Interviewer: The target is a cupin domain-containing protein from Shewanella: MNRKLNVSDCFDMFSDTFTPKVLLDVNDSRIMLVKIIGDKIPWHCHANEDELLWVMKGNIVVHTRTESVHLCSGELYMVAKGIEHKVTTNELAQVLLIESKSFKHTGETESDITQAAFEYLLENNIATSPS

The starting design is a 90-residue minibinder: SSESDVLEFLLNMLAGDSEELKARLRRVFEEGIREGEEKVVVVPRPESSLLDPGEWAEEYVEDEDGRRYRIVTRAEPDGRLTVRIRRLRR

Here is the predicted structure of the unmutated complex.
């Protein structure tokens, strides 16, 4: 079932920081929300998936080994697979993440997996696992 | 401990609300991982897991002391989650 979402309202559903919450899946892409403050995310990379960071509120700095990129509200940055990065901010930032799901398509037919993940976030403010 | 940023990363990204996985990961880092060594943790897959059965993720993480780790997480078809943590050589 398709539903309109207000992303700002979705951020009001949790207070955790550094713990991504799945908002919904679109085909093989997973859209997540995360709150970030400070410098607690270590240098890391995702070997097999690109990651898009999209700032909804506040600002962040995305550091790679060769540059530092400042992002304000409304701005986005794609970190290619294998690129080491870390993220810092001086204030609480609301960031939407898009990345591929790390699994292979094998003829999966159905159907409402995206719907189930979406309803799970909206109905369970404590846990964000798809059921 | 000095490895706390990698442990915290793993707790936030992988363990979710699984107290069993948190305890196992804390124990692994409390005991330490030697260069070239791999530790394997197998637990029931948490309901909060970001991985569906058959999915896997491969992450590389560096702590504040420059120690580097390769972390492979796999949601097994039988309902388990396997986390392989290898400390890389420089």
């Amino acid at each position: 079932m398709n539903r309109k979402l207000n992303v700002s309202d979705c951020f009001d559903m949790f207070s955790d920081t550094f713990t991504p919450k799945v908002l919904l899946d679109v085909n093989d892409s997973r859209i997540m929300l995360v709150k970030i403050i400070g410098d607690k995310i270590p240098w890391h990379c995702h070997a097999n998936e690109d990651e898009l960071l999209w700032v909804m509120k506040g600002n962040i700095v995305v550091h790679t080994r060769t540059e530092s990129v400042h992002l304000c509200s409304g701005e986005l940055y794609m970190v290619a697979k294998g690129i080491e990065h870390k993220v810092t901010t001086n204030e609480l930032a609301q960031v939407l993440l898009i990345e591929s799901k790390s699994f292979k398509h094998t003829g999966e037919t159905e159907s409402d997996i995206t719907q189930a993940a979406f309803e799970y976030l909206l109905e369970n403010n404590i846990a964000t696992s798809p059921s | 401990s000095s490895e706390s940023d990698v442990l915290e990363f793993l707790l936030n990204m992988l363990a979710g609300d699984s107290e069993e996985l948190k305890a196992r990961l804390r124990r692994v880092f409390e005991e330490g991982i030697r260069e070239g060594e791999e530790k394997v943790v197998v637990v029931p897959r948490p309901e909060s897991s970001l991985l569906d059965p058959g999915e896997w993720a491969e992450e590389y993480v560096e702590d504040e002391d420059g120690r580097r780790y390769r972390i492979v997480t796999r949601a097994e078809p039988d309902g388990r989650l396997t986390v392989r943590i290898r400390r890389l050589r420089r």

How does it sit?

Designer: All structures and binding effects here are computed, not measured. The binder's second strand pairs its backbone with target Trp43, Cys45 and Ala47, while its Glu55 and Glu62 form salt bridges with target Arg30 and Arg65. Its first helix rests against target Phe18, Pro20, Pro42 and His44. Each trial builds on the best design so far, the reference.

Interviewer: How should E55D rank in predicted binding?

Designer: About level with the reference, which stays. The shorter aspartate loses the salt bridge to target Arg30 and contact with Phe103, at little apparent cost as the pose shifts.

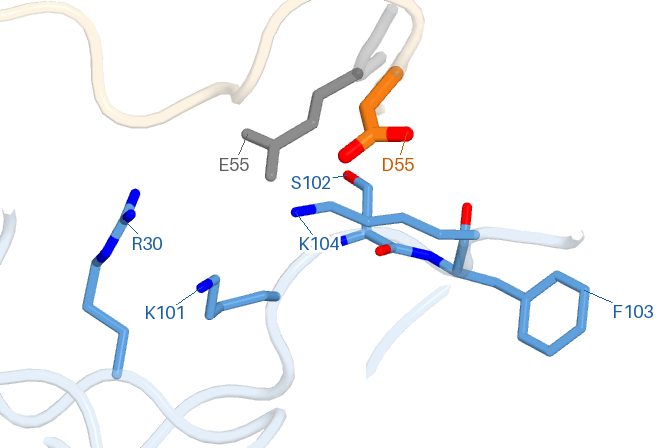
E55D near target Arg30, Ser102 and Phe103, with the old side chain gray, the new one orange and target residues blue. In every panel, a dashed line is a polar contact in that particular model; the description keeps to bonds found in a majority of the models.

Interviewer: How does modelled binding shift with E47K+E59I?

Designer: Downward. On the binder's strand, Ile59 still touches target His46 but loses glutamate's hydrogen bond to it. Binder Lys47, in a loop, only grazes target Ala116, and the helix leaves target Phe18 and Pro20. Either substitution could be responsible.

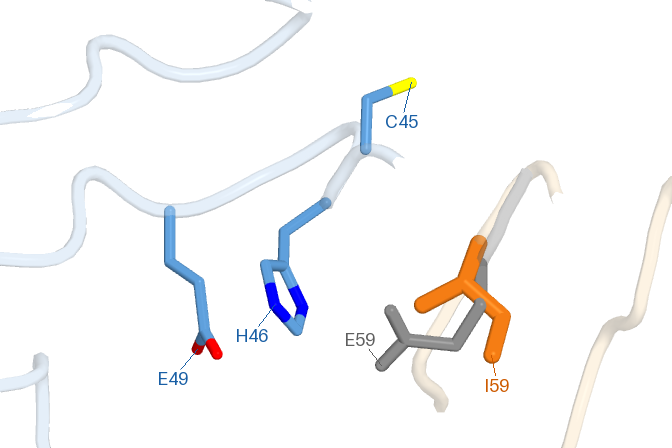
E59I beside target Cys45, His46 and Glu49.

Interviewer: Is the predicted effect of E59M+E64R positive, negative or null?

Designer: Strongly positive, and this becomes the reference. Binder Met59 keeps contact with target His46 while removing a negative charge near target Glu49. Binder Arg64, at a previously unengaged loop position, hydrogen-bonds to the backbone of target Asp39. Both changes plausibly help.

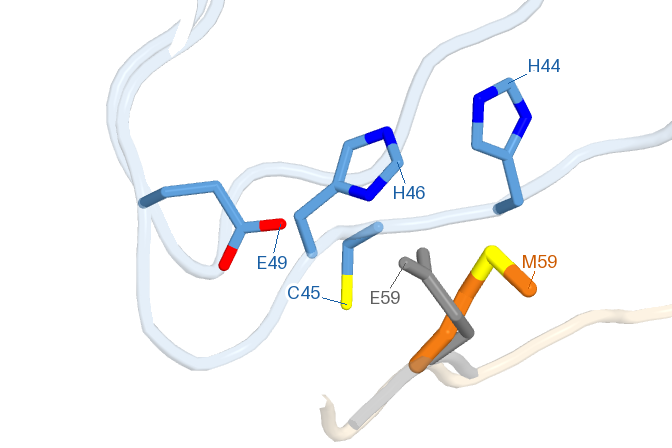
E59M beside target His44, His46 and Glu49.

Interviewer: Is E58F expected to bind better, worse or the same?

Designer: Worse. This strand position keeps its backbone pairing with target Ala47, and the ring additionally reaches target Ile113 and Ala117. The pose moves, but the contacts don't explain the decline.

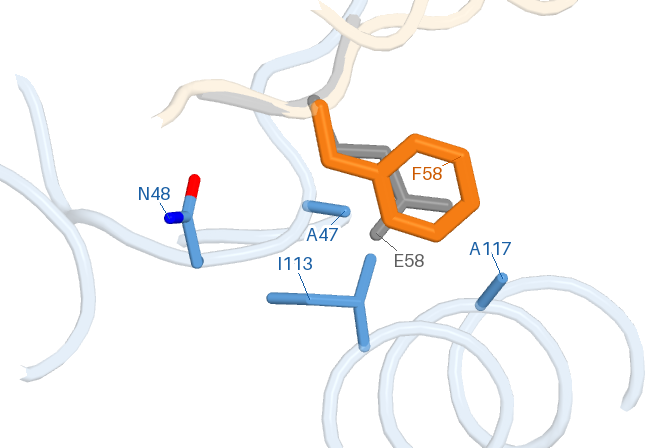
E58F near target Ala47, Ile113 and Ala117.

Interviewer: True or false: D52E is predicted to bind less tightly.

Designer: True. Neither acid holds a lasting target contact from this binder loop, so beyond a shifted pose there is no evident cause.

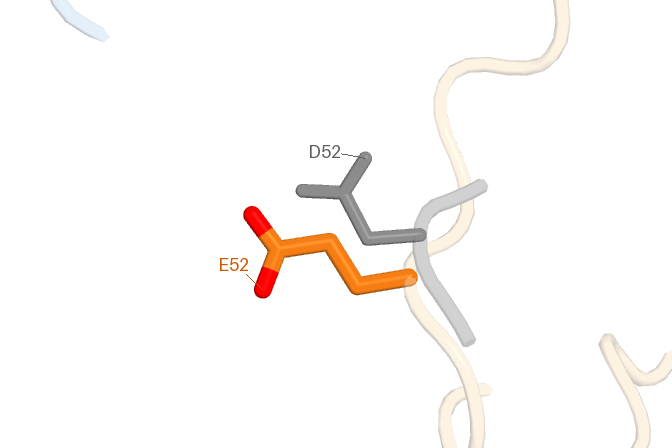
D52E, with no target residue near enough to draw.

Interviewer: Does N12R+L50N+W56E+M59F gain predicted affinity?

Designer: No, it loses a great deal. Binder Glu56 lacks tryptophan's contact with target Lys104, and binder Phe59 only brushes target His46. Binder Arg12 drops the hydrogen bond to target Thr19, while binder Asn50 replaces a backbone hydrogen bond to target Arg30 with a side-chain one. Poorer strand packing may contribute.

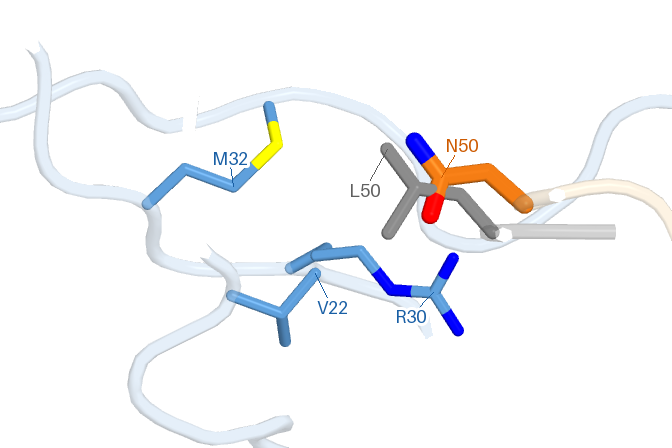
L50N near target Val22, Arg30 and Met32.

Interviewer: Where does D5E+D52E rank in the predictions?

Designer: Below the reference. Two previously unengaged binder positions find partners: Glu5 on the helix meets target Pro42, and Glu52 meets target Ile113. Since D52E alone also fares worse, it is the likelier cause.

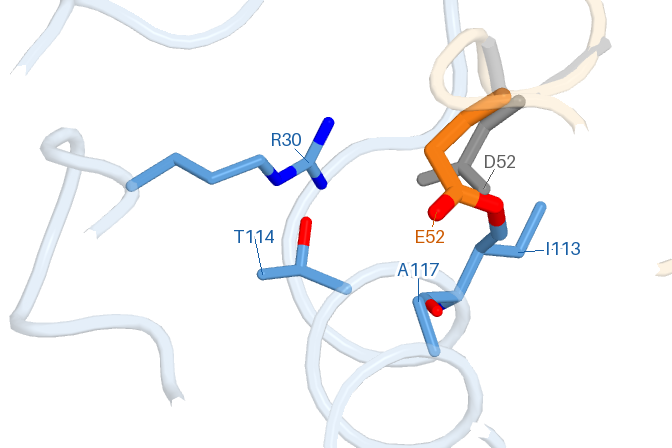
D52E near target Arg30, Ile113 and Thr114.

Interviewer: Which way does computed binding move with N12R+W56E+E58V+M59E?

Designer: Sharply downward. Binder Glu59 restores the like charge beside target Glu49, and binder Glu56 trades packing against target Lys104 for a backbone hydrogen bond to Ser102; either could hurt. Binder Arg12 hydrogen-bonds to target Thr17 instead of Thr19, while binder Val58 preserves the strand pairing.

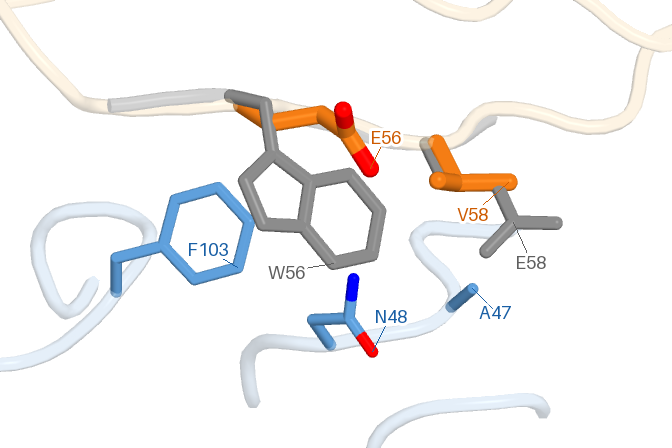
W56E+E58V near target Ala47, Asn48 and Phe103.

Interviewer: What is the predicted effect of D5E alone?

Designer: Essentially null, so the reference stays. The longer side chain again reaches target Pro42 without apparent harm, which supports blaming D52E for the earlier pair's decline.

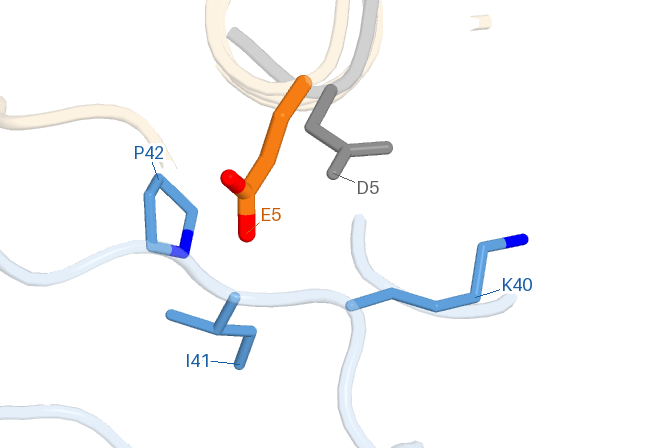
D5E beside target Lys40, Ile41 and Pro42.

Interviewer: Is modelled binding better, worse or the same with N12L+E62I?

Designer: Much worse. On the binder's strand, Ile62 keeps its backbone pairing with target Trp43 but cannot form the salt bridge to target Arg65, a plausible source of the loss. On the binder's helix, Leu12 still lies against target Phe18, with only its backbone now bonding to target Thr19.

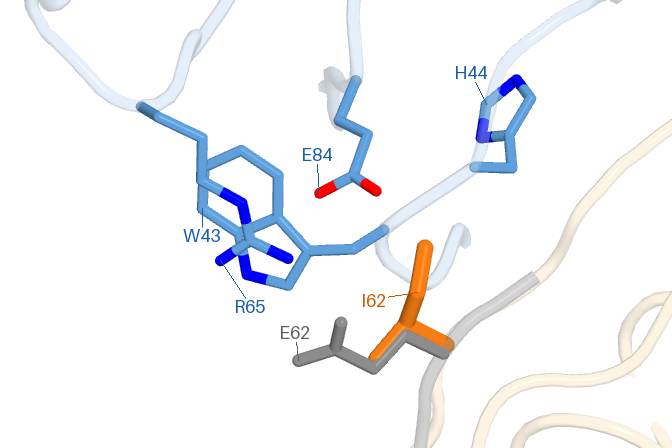
E62I near target Trp43, Arg65 and Glu84.

Interviewer: True or false: D5E+S49A+A57L+R68Y weakens predicted binding.

Designer: False; it is predicted to bind more tightly, and all four carry forward. Binder Glu5 meets target Pro42, binder Leu57 skims target His46 and Glu49, and binder Ala49 stays uninvolved. On the binder's third strand, Tyr68 gives up a salt bridge to target Glu84. As the pose shifts, binder Arg74 reaches target Lys104 and binder Leu50 loses its bond to target Arg30. No single substitution can claim the gain.

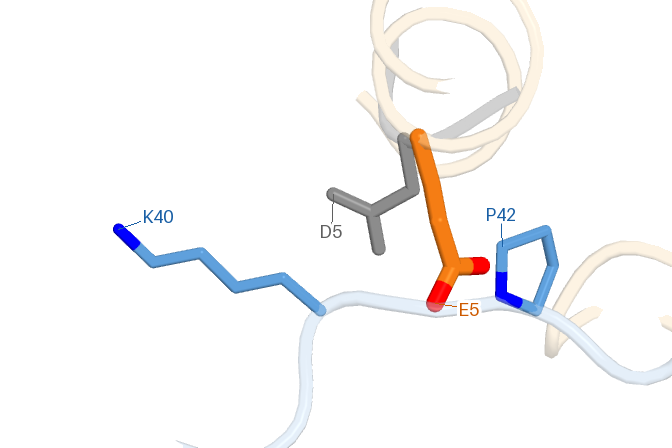
D5E beside target Lys40 and Pro42.

Interviewer: On this reference, does D52E gain predicted affinity?

Designer: Yes, and it becomes the new reference. Both acids sit near target Asp25, but the longer glutamate also forms a salt bridge with target Lys101, and binder Leu50 regains its hold on target Arg30. The same substitution hurts on the earlier reference, so the intervening changes probably bring the loop within reach of a partner.

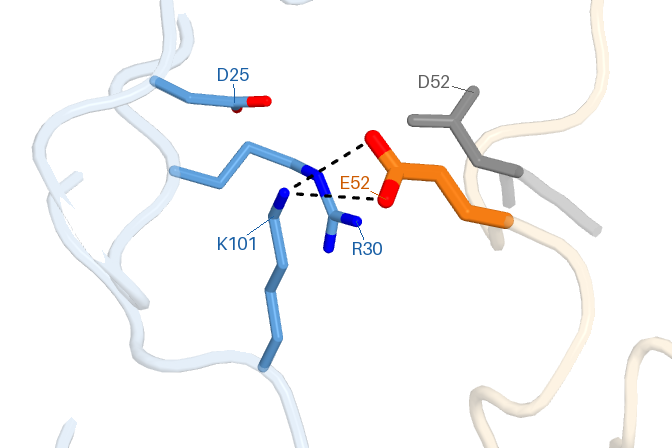
D52E near target Asp25, Arg30 and Lys101.

Interviewer: How should N12Y+L50Y+E55K+M59F rank in computed binding?

Designer: Far below the reference. Binder Lys55 reverses the charge that pairs with target Arg30, and binder Tyr50 loses its hold on that same arginine. Binder Phe59 again only skims target His46. These losses probably outweigh the added contact between binder Tyr12 and target Pro20.

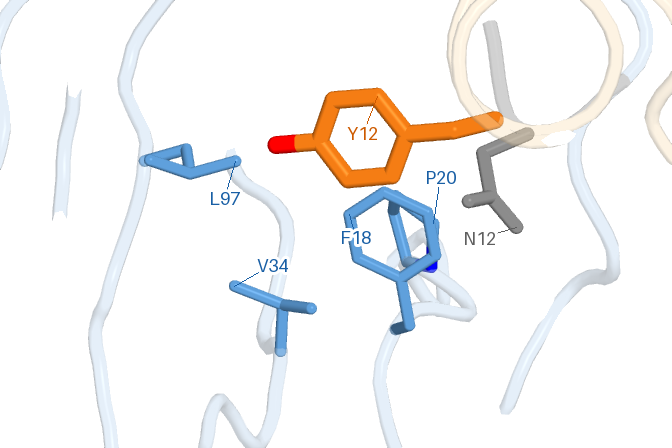
N12Y near target Phe18 and Pro20.

Interviewer: How does predicted binding shift, if at all, with L50M+E62D?

Designer: Steeply downward. Binder Met50 loses leucine's backbone hydrogen bond and close fit with target Arg30. Binder Asp62 keeps both the strand pairing and the salt bridge to target Arg65. That points toward the loop change, though the shorter acid may also pull the pose out of place.

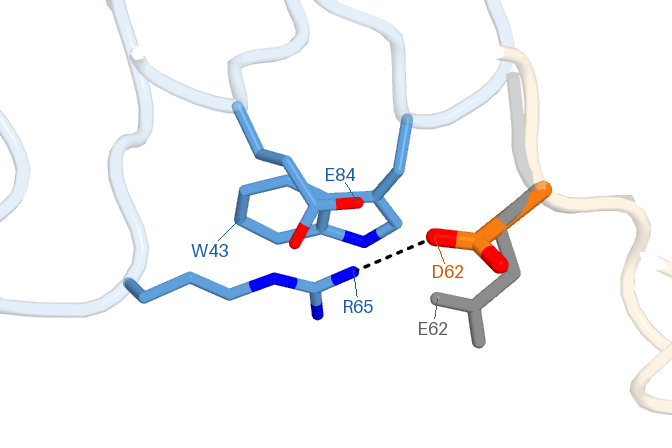
E62D near target Trp43, Arg65 and Glu84.

Interviewer: On this reference, is the modelled effect of E55D positive, negative or null?

Designer: Strongly negative, although it is neutral on the starting design. Binder Asp55 loses the salt bridge to target Arg30 and the packing against target Lys101 and Phe103. Binder Glu52 switches to Arg30, abandoning Lys101. Glutamate's reach at both positions seems necessary to engage both positive charges.

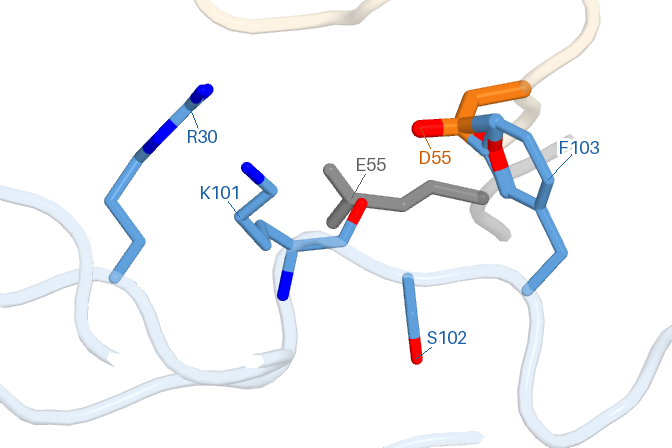
E55D near target Arg30, Lys101 and Phe103.

Interviewer: Is E52Q+Y60F+E62Q+Y68Q expected to bind better, worse or the same?

Designer: Much worse. Binder Gln52 loses the salt bridge to target Lys101, binder Gln62 offers target Arg65 only a hydrogen bond, and binder Gln68 makes no lasting contact. Binder Phe60 stays paired with target Cys45 and adds packing against target Ala47, Phe118 and Leu121, which apparently cannot make up for the missing charges.

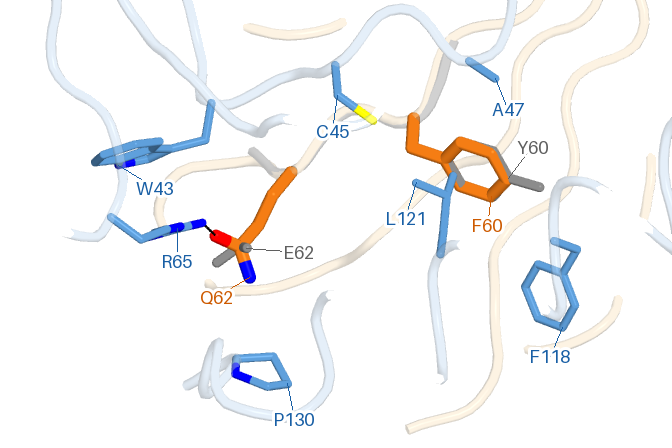
Y60F+E62Q near target Cys45, Arg65, Phe118 and Leu121.

Interviewer: True or false: N12Q+R80M is predicted to bind less tightly.

Designer: True. Binder Gln12 keeps asparagine's contacts with target Phe18 and Thr19, and position 80, on the binder's fourth strand, is unengaged either way. The effect may be indirect, since binder Leu50 and Glu52 lose their bonds to target Arg30 and Lys101.

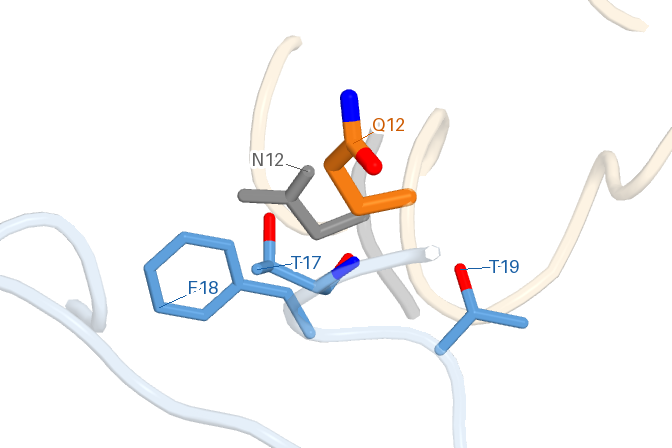
N12Q beside target Thr17, Phe18 and Thr19.

Interviewer: Does P53D+W56S+L57A+E62T improve computed affinity?

Designer: No, it reduces it greatly. Binder Ser56 loses tryptophan's packing across target Ser102, Phe103 and Lys104 and pairs with target Ser111 instead, while binder Ala57 moves to target Ile113 and Thr114. Binder Thr62 loses the salt bridge to target Arg65, and binder Asp53 drops proline's light touch on target Phe103. Several anchors go together, so the blame can't be divided.

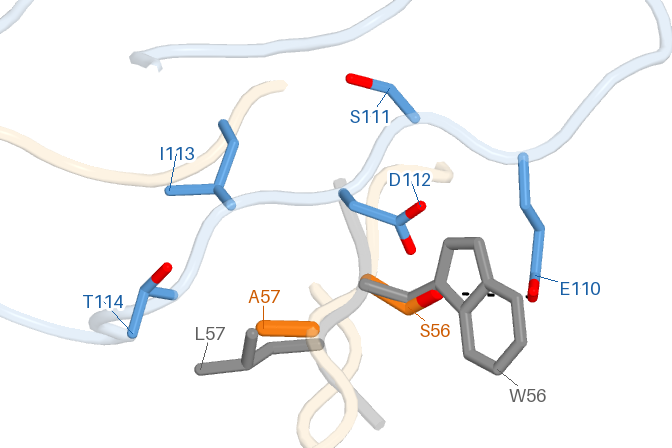
W56S+L57A near target Ser111, Ile113 and Thr114.

Interviewer: Which design comes out best?

Designer: The one carrying D5E+S49A+D52E+A57L+E59M+E64R+R68Y. It is predicted to bind far better than the start, with a confidently modelled interface. Its sequence is: SSESEVLEFLLNMLAGDSEELKARLRRVFEEGIREGEEKVVVVPRPESALLEPGEWLEMYVEDRDGRYYRIVTRAEPDGRLTVRIRRLRR

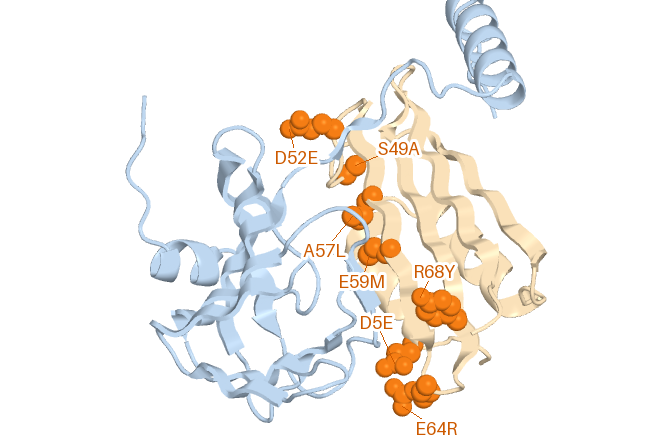
The final complex, with the target pale blue, the binder pale orange and the side chains that differ from the start as orange spheres.

Interviewer: What does this target want from a binder?

Designer: The predictions favor a strand whose positions 56, 58, 60 and 62 pair with the backbone of target Ser102, Ala47, Cys45 and Trp43. They favor glutamates at binder 55 and 62, facing target Arg30 and Arg65, and at 52 once the pose puts target Lys101 within reach. For packing, they favor binder Trp56 against target Phe103 and Lys104, binder Met59 against target His46, and binder Leu50 against target Arg30. Binder Phe9 and Val61 cover target Pro42 and His44, while binder Asn12 sits on target Phe18.

Designs that shorten or neutralize those glutamates in the final interface, return an acid to position 59, or replace Asn12, Leu50 or Trp56 are all predicted to fare worse, though most of that evidence comes from combined substitutions. Extra aromatic contact, as at binder 58, is no guarantee of a gain, and a substitution is worth reassessing whenever the pose changes.